# A nanobody against a fructose transporter subunit

The starting design was a 122-residue nanobody that sat against a helix and neighbouring strands of PTS fructose transporter subunit IIB from Psychromonas sp. Every structure and outcome described here was computed, not measured. Residues are numbered sequentially along each chain, without an antibody numbering scheme.

Target: MSYKYLVYNLKDETKDHKMKKILAVTACTAGVAHTYMAAKILEKKAKERGLEIKVEKQGANGIDGRITQQDVEEASGIIFATDVGVTEMERFEGLVSVQGKVKDGIK

Starting nanobody: QVQLQESGGGLVQAGGSLRLSCAASGTLSRLNVMGWYRQAPGKERELVASIFSGGSTSYADSVKGRFTISRDNAKNTVYLQMNSLKPEDTAVYYCAVLQIPFSGGLTMDDYWGQGTQVTVSS

Predicted complex (target, then binder):
């Protein structure tokens, strides 16, 4: 039902930004480009559904978009879109979490 | 893969109460959002209330203080307790579930019920 999506869109539906925040961490063995591509996909999908999202990208050159303690306190859950271990994983203890597969099909 | 079964709609006088229920069948991701939307004749569908699998809730301003969303994760069921109903609450109410990602990649899939009519007479 395509019209339900349009009404669900955050820009058209929220009067004061009521949608809750979710978090994500991306880290891919396929390299930096895939890590940022996964982040962009998650941001696009969340935006389409009126969800606020903050994505931390982890790679050989460090962390881009680091999730803060305040972000964790405000979040309703976290997505791990990772093929490798997550740096400083203990920050996310207690959050409802889900593993999103980072597949060759993210193209 | 997720089917939604709504119940609890009907006709009620202004000031009255109704409780909507929606049971989801199939497998839900650990991180999901269940919610209620409504559409009155000639109007666009609007979000009424939503609840994350972890319990966080959101409400439209027009229903705050009157409606309460809750969920029973063991039954995969979401409820909307509607109190102090007004004629302007008259609409078809739809249950929806957003899966935040499920197996098969970075997709976010949503599923919708058929809707249940709520009519509030003055």
């Amino acid at each position: 039902m395509s019209y339900k999506y349009l009404v669900y869109n955050l820009k058209d539906e929220t009067k004061d930004h009521k949608m809750k925040k979710i978090l994500a961490v991306t880290a891919c063995t396929a390299g930096v480009a895939h890590t940022y591509m996964a982040a962009k996909i998650l941001e696009k999908k969340a935006k389409e559904r009126g969800l606020e999202i903050k994505v931390e990208k982890q790679g050989a050159n460090g962390i881009d978009g680091r999730i803060t303690q305040q972000d964790v306190e405000e979040a309703s859950g976290i997505i791990f879109a990772t093929d490798v271990g997550v740096t400083e994983m203990e920050r996310f203890e207690g959050l409802v979490s889900v593993q999103g597969k980072v597949k060759d099909g993210i193209k | 893969q997720v089917q939604l079964q709504e119940s609890g709609g009907g006709l009620v006088q202004a000031g009255g109460s109704l409780r909507l229920s929606c049971a989801a069948s199939g497998t839900l991701s650990r991180l999901n959002v269940m919610g209620w939307y409504r559409q009155a004749p000639g109007k666009e569908r609007e979000l009424v209330a939503s609840i994350f699998s972890g319990g966080s809730t959101s409400y439209a301003d027009s229903v705050k203080g009157r409606f309460t969303i809750s969920r029973d994760n063991a039954k995969n069921t979401v409820y909307l307790q509607m109190n102090s109903l007004k004629p302007e609450d008259t609409a078809v109410y739809y249950c929806a579930v957003l899966q935040i990602p499920f197996s098969g990649g970075l997709t976010m899939d949503d599923y919708w019920g058929q809707g249940t009519q709520v009519t509030v007479s003055s």

In CDR3, I100 and P101 lay against target I79, L106 and M108 followed the helix around target L42 and K45, and D110 formed a salt bridge with target R49. In CDR1, L31 rested on target G77 and V96, while R30 hydrogen-bonded to the target S97 backbone. From CDR2, F52 and S56 met target K20 and S76. All substitutions below were in the nanobody, and each mutant was compared with the working design, the best up to that point.

## CDR2 and the CDR3 loop

The first mutant combined S58→H, S103→G and G105→K. S58 had grazed target K20, and the other two had no stable contact. Predicted binding was far weaker, with no reliable pose. The lost contacts hardly explained this, though moving a glycine might have reshaped CDR3.

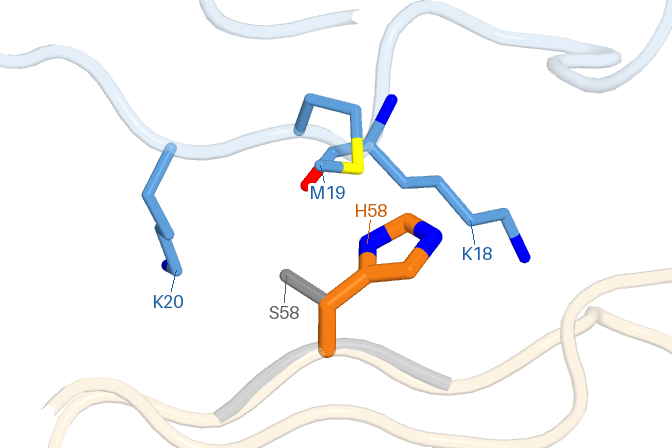
S58→H overlaid on the earlier pose, with the old side chain gray, the new one orange and target K18, M19 and K20 blue. Each close-up shows one of several predicted models, with close polar atoms joined by dashes; only those that persist from model to model count as bonds in the text.

Next came G54→S, S56→Q and S58→T. G54 had brushed target V96, and S56 had lain on target K20 while hydrogen-bonding to S76. This mutant came out ahead in the prediction and became the working design. S54 bonded to the target S76 backbone, Q56 bonded to and packed against S76, and T58 reached target Y8. Nanobody A96 also met target L6. Small polar groups plausibly suited the S76 loop, but no substitution could be credited alone.

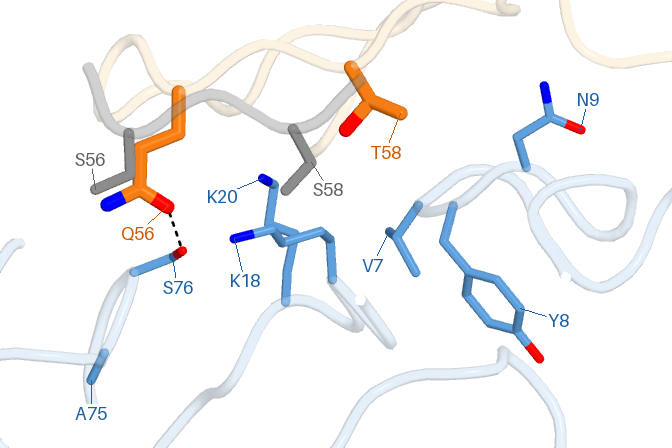
S56→Q and S58→T near target Y8, K20 and S76.

S29→T, S53→R and P101→I altered two serines that skimmed target V98 and V96, respectively, and the proline on target I79. The result was far inferior by the score and could not be placed with confidence. Arginine may have been too bulky, or isoleucine may have altered the loop.

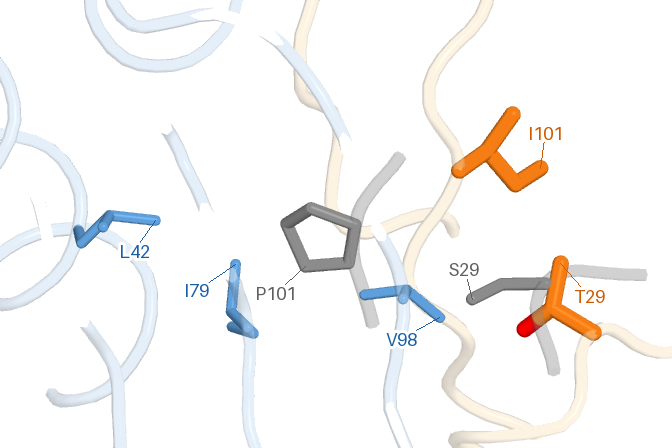
P101→I and S29→T with target L42, I79 and V98.

S54→G and Q56→S reverted the residues bonded to target S76, while I100→F enlarged one lying on target I22 and I79. The prediction hardly moved, so the working design stayed. G54 lost the backbone bond, S56 kept its bond to S76, and F100 added target L51. That hydrophobic patch apparently had room for a ring.

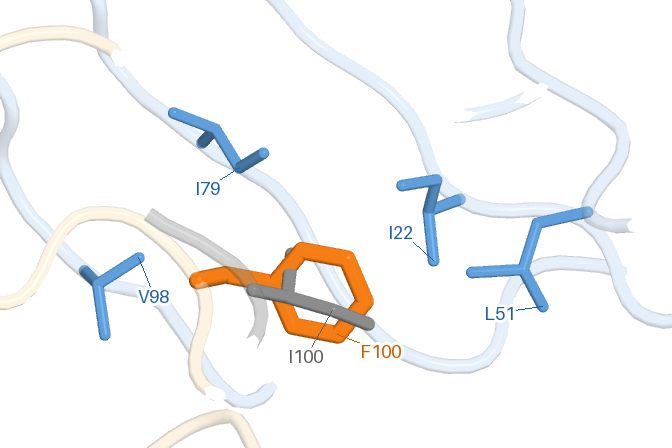
I100→F among target I22, L51, I79 and V98.

## The target's strands and helix face

In the working design, F102 spread over target I79, F80, A81, Q99, G100 and D104, and L106 touched target A38, L42 and G105. F102→T and L106→K were tried with S54→Y, at the bond to target S76. Predicted binding weakened sharply, and no dependable pose emerged. Losing a broad ring and putting charge against a nonpolar patch were both plausible causes.

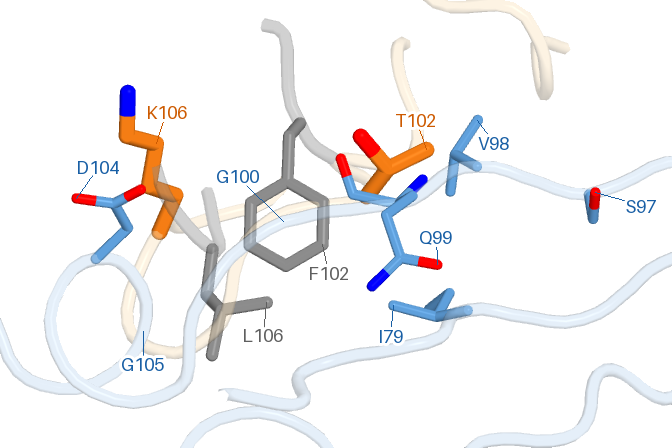
F102→T and L106→K overlaid on the earlier pose, with target I79, Q99, G100 and D104.

I100→F, P101→S and L106→F changed the residues on target I79 and L42 together. The mutant finished about level in the prediction and was not kept. F100 lay on target I22 and L51, S101 had no lasting contact, and nanobody L98 left target R49. F106 covered target L42, K45 and I79, with backbone hydrogen bonds to K45 and D104, perhaps offsetting those losses.

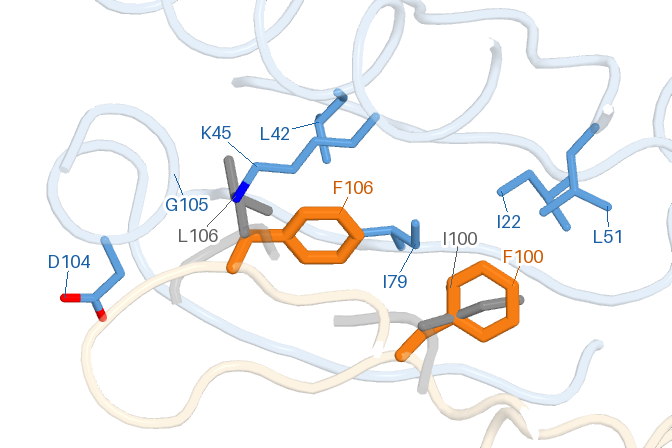
L106→F and I100→F with target I22, L42, K45, L51 and I79.

Another mutant carried Q56→A, L98→D and M108→Q. Q56 had bonded to target S76, L98 had leaned on R49, and M108 had lain along K45 and A46 with a backbone bond to R49. Together they were expected to hurt badly, and the pose became uncertain. Aspartate might have paired with arginine, but this helix face seemed to prefer nonpolar partners.

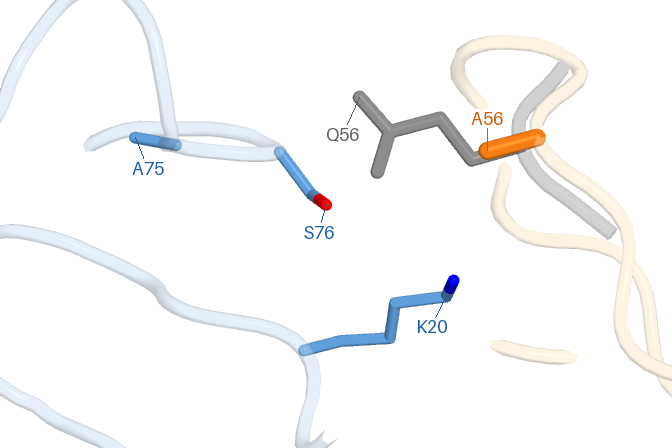
Q56→A overlaid on the earlier pose beside target K20, A75 and S76.

S29→D, S50→E and L106→A affected a glancing contact with target V98, a hydrogen bond to the target L6 backbone and the packing on target L42. This mutant fell far behind in the prediction, without a trustworthy pose. Alanine probably covered the helix poorly, and the new acids may have been costly to bury.

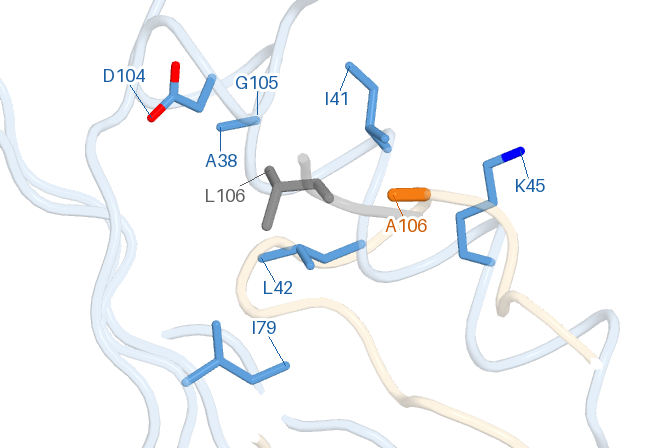
L106→A overlaid on the earlier pose, facing target A38, I41 and L42.

L106→K then appeared with S54→T and T57→Q, whose original residues had bonded to target S76 and just reached K20. By the score it was greatly inferior, with no settled placement. Lysine again looked ill-suited to target A38 and L42, although it was never tested alone.

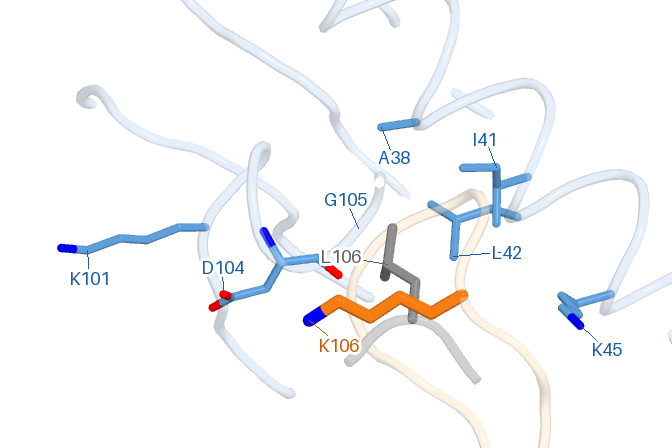
L106→K overlaid on the earlier pose near target A38, L42, K45 and D104.

## Around target S76 and V96

R30→A and S53→Q replaced residues by then only loosely touching the target around V96, and S54→T altered the bond to target S76. Predicted binding was weaker. A30 kept the light contacts, Q53 took over the bond to the S76 backbone, and T54 merely packed there. Nanobody S50 lost its bond to target L6, so the larger side chains may have nudged CDR2 out of position.

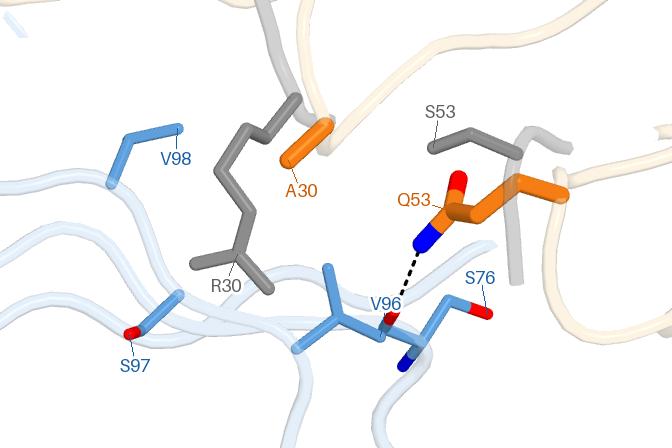
R30→A and S53→Q with target S76, V96, S97 and V98.

L31→V, F52→Y and F102→M involved L31 on target G77 and V96, F52 on target V7, K20, L51 and S76, and F102 across the strands. The combination was expected to hurt severely and gave no convincing pose. Though chemically mild, the substitutions may have spoiled a close fit by shortening one side chain, adding a hydroxyl and removing a ring.

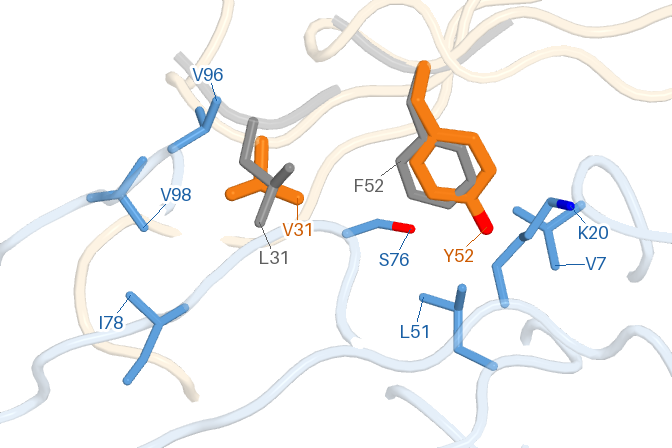
F52→Y and L31→V overlaid on the earlier pose, with target K20, L51, S76 and V96.

## CDR3 between target L42, R49 and G100

T57→R, T58→S and L106→G changed residues near target K20, on Y8 and on L42, respectively. The mutant came out far behind in the prediction, its position unresolved. Glycine presumably left the helix patch bare, and arginine may have been repelled by target K20.

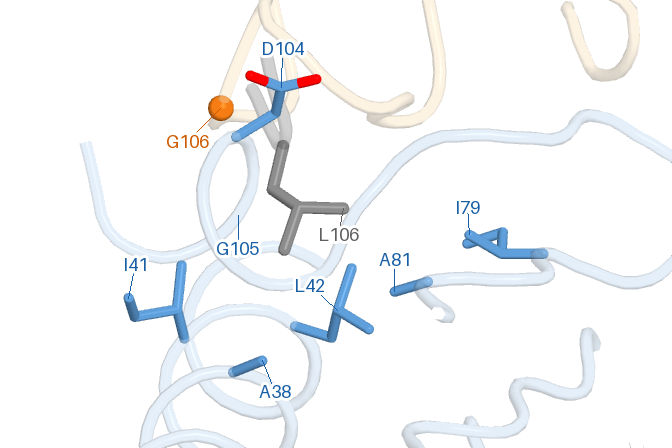
L106→G overlaid on the earlier pose, with target A38, I41 and L42.

L98→F and D109→P altered residues lying on and just beside target R49, while F102→Y modified the ring on the strands. Predicted binding was much weaker, and no firm pose was found. A buried hydroxyl, crowding at 98 or a proline-constrained backbone could each have been responsible.

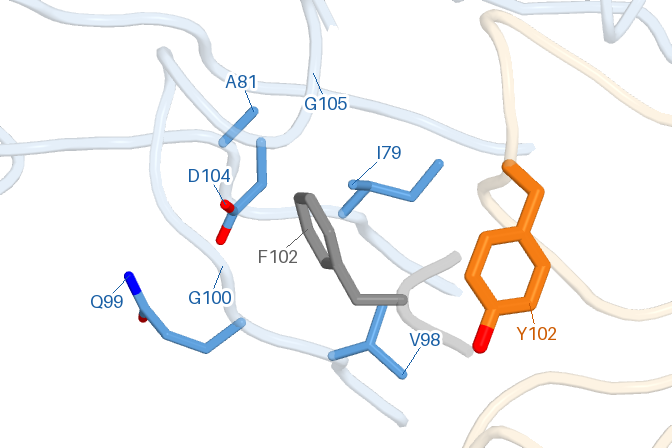
F102→Y overlaid on the earlier pose against target I79, A81, Q99 and G100.

V97→I, L98→F and L106→F enlarged residues that grazed target L6, leaned on R49 and covered L42. This proved far inferior by the score, with no credible pose. Since F106 had been tolerated in other company, suspicion fell more on positions 97 and 98, or on the combined bulk.

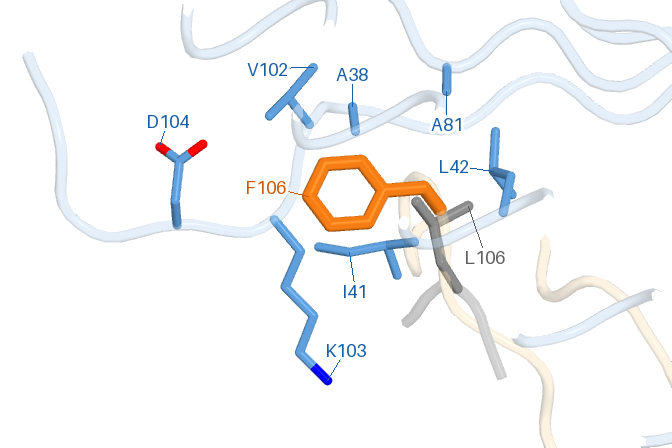
L106→F with target A38, I41, L42 and D104.

L98→A and F102→L shrank the residues on target R49 and the strands, and G105→A added a methyl near target D104. These were expected to hurt greatly, and the placement was unreliable. Smaller side chains probably left gaps, though the loop may also have needed its glycine.

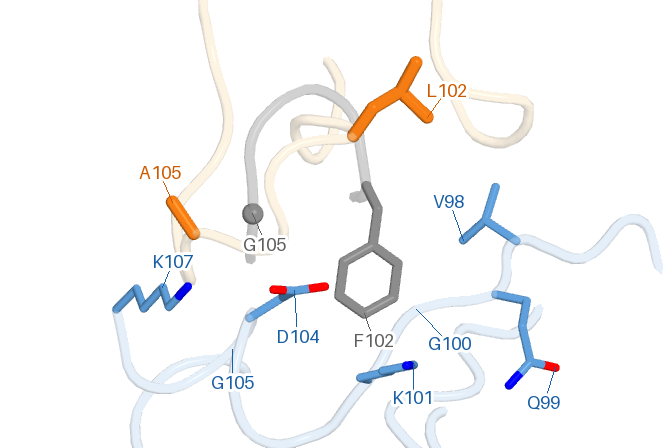
F102→L and G105→A overlaid on the earlier pose, with target Q99, G100 and D104.

## CDR1 and its neighbours

L31→I, L98→W and P101→L altered the contacts with target V96, R49 and I79, respectively. The prediction put this mutant far behind and offered no secure pose. All three stayed hydrophobic, suggesting that shape mattered too.

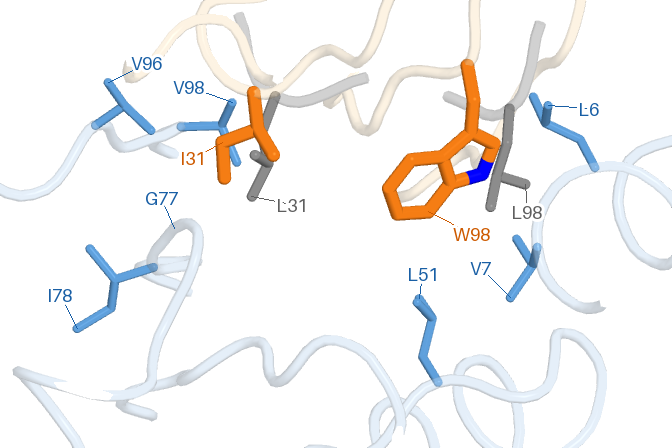
L31→I and L98→W with target L51, G77, V96 and V98.

V33→R, Q56→S and P101→R replaced residues that lay on target V7, bonded to S76 and rested on I79. Predicted binding was stronger, and this became the working design. The pose shifted: nanobody L31 and F52 gained target I22, and F102 gained target V98, while nanobody Y37 let go of target Y5 and L6. R33 only brushed target R49 and L51, S56 sat loosely by S76, and R101 had no persistent partner. The gain therefore seemed to come from reseating existing hydrophobic residues, with no single substitution clearly responsible.

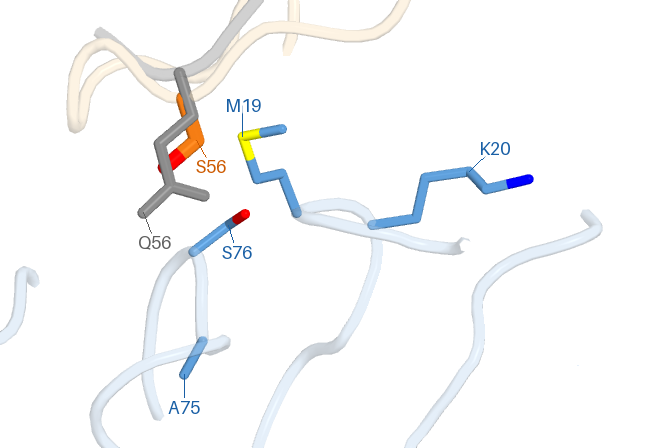
Q56→S beside target M19, K20, A75 and S76.

## What the target favored

That mutant was the best overall, carrying V33→R, G54→S, S58→T and P101→R. It was far superior to the start by the score, though its modelled interface was only moderately confident.

Final nanobody: QVQLQESGGGLVQAGGSLRLSCAASGTLSRLNRMGWYRQAPGKERELVASIFSSGSTTYADSVKGRFTISRDNAKNTVYLQMNSLKPEDTAVYYCAVLQIRFSGGLTMDDYWGQGTQVTVSS

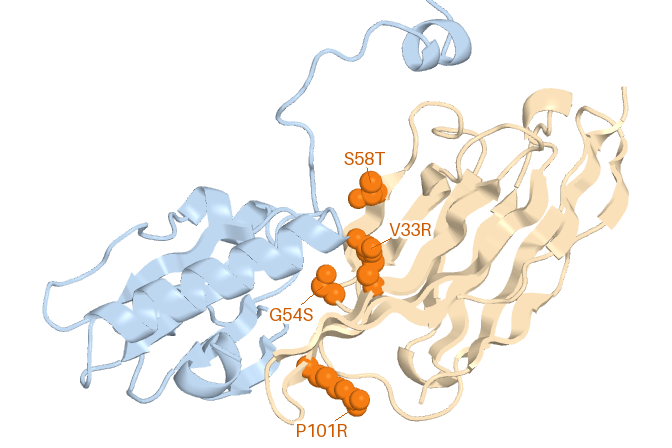
The final complex, target pale blue and nanobody pale orange, with side chains that differ from the start as orange spheres.

The predictions favored a hydrophobic centre, with nanobody F102 across target I79, A81 and V98 to G100, and L31 and F52 around target I22. Along the helix they favored L106 on target L42, M108 on K45 and A46, and an acidic D110 paired with R49, with L98 nearby on target L51. At the edge, a small polar S54 suited the target S76 backbone, and T58 rested on target K20.

Position 100 accepted isoleucine or phenylalanine, 56 serine or glutamine, and 101 serine or arginine as well as proline. The predictions argued against tiny or charged residues at 106 and against replacing L31, L98 or F102, since every such mutant fell far behind. Because substitutions always came in threes, these remained inferences about the individual positions.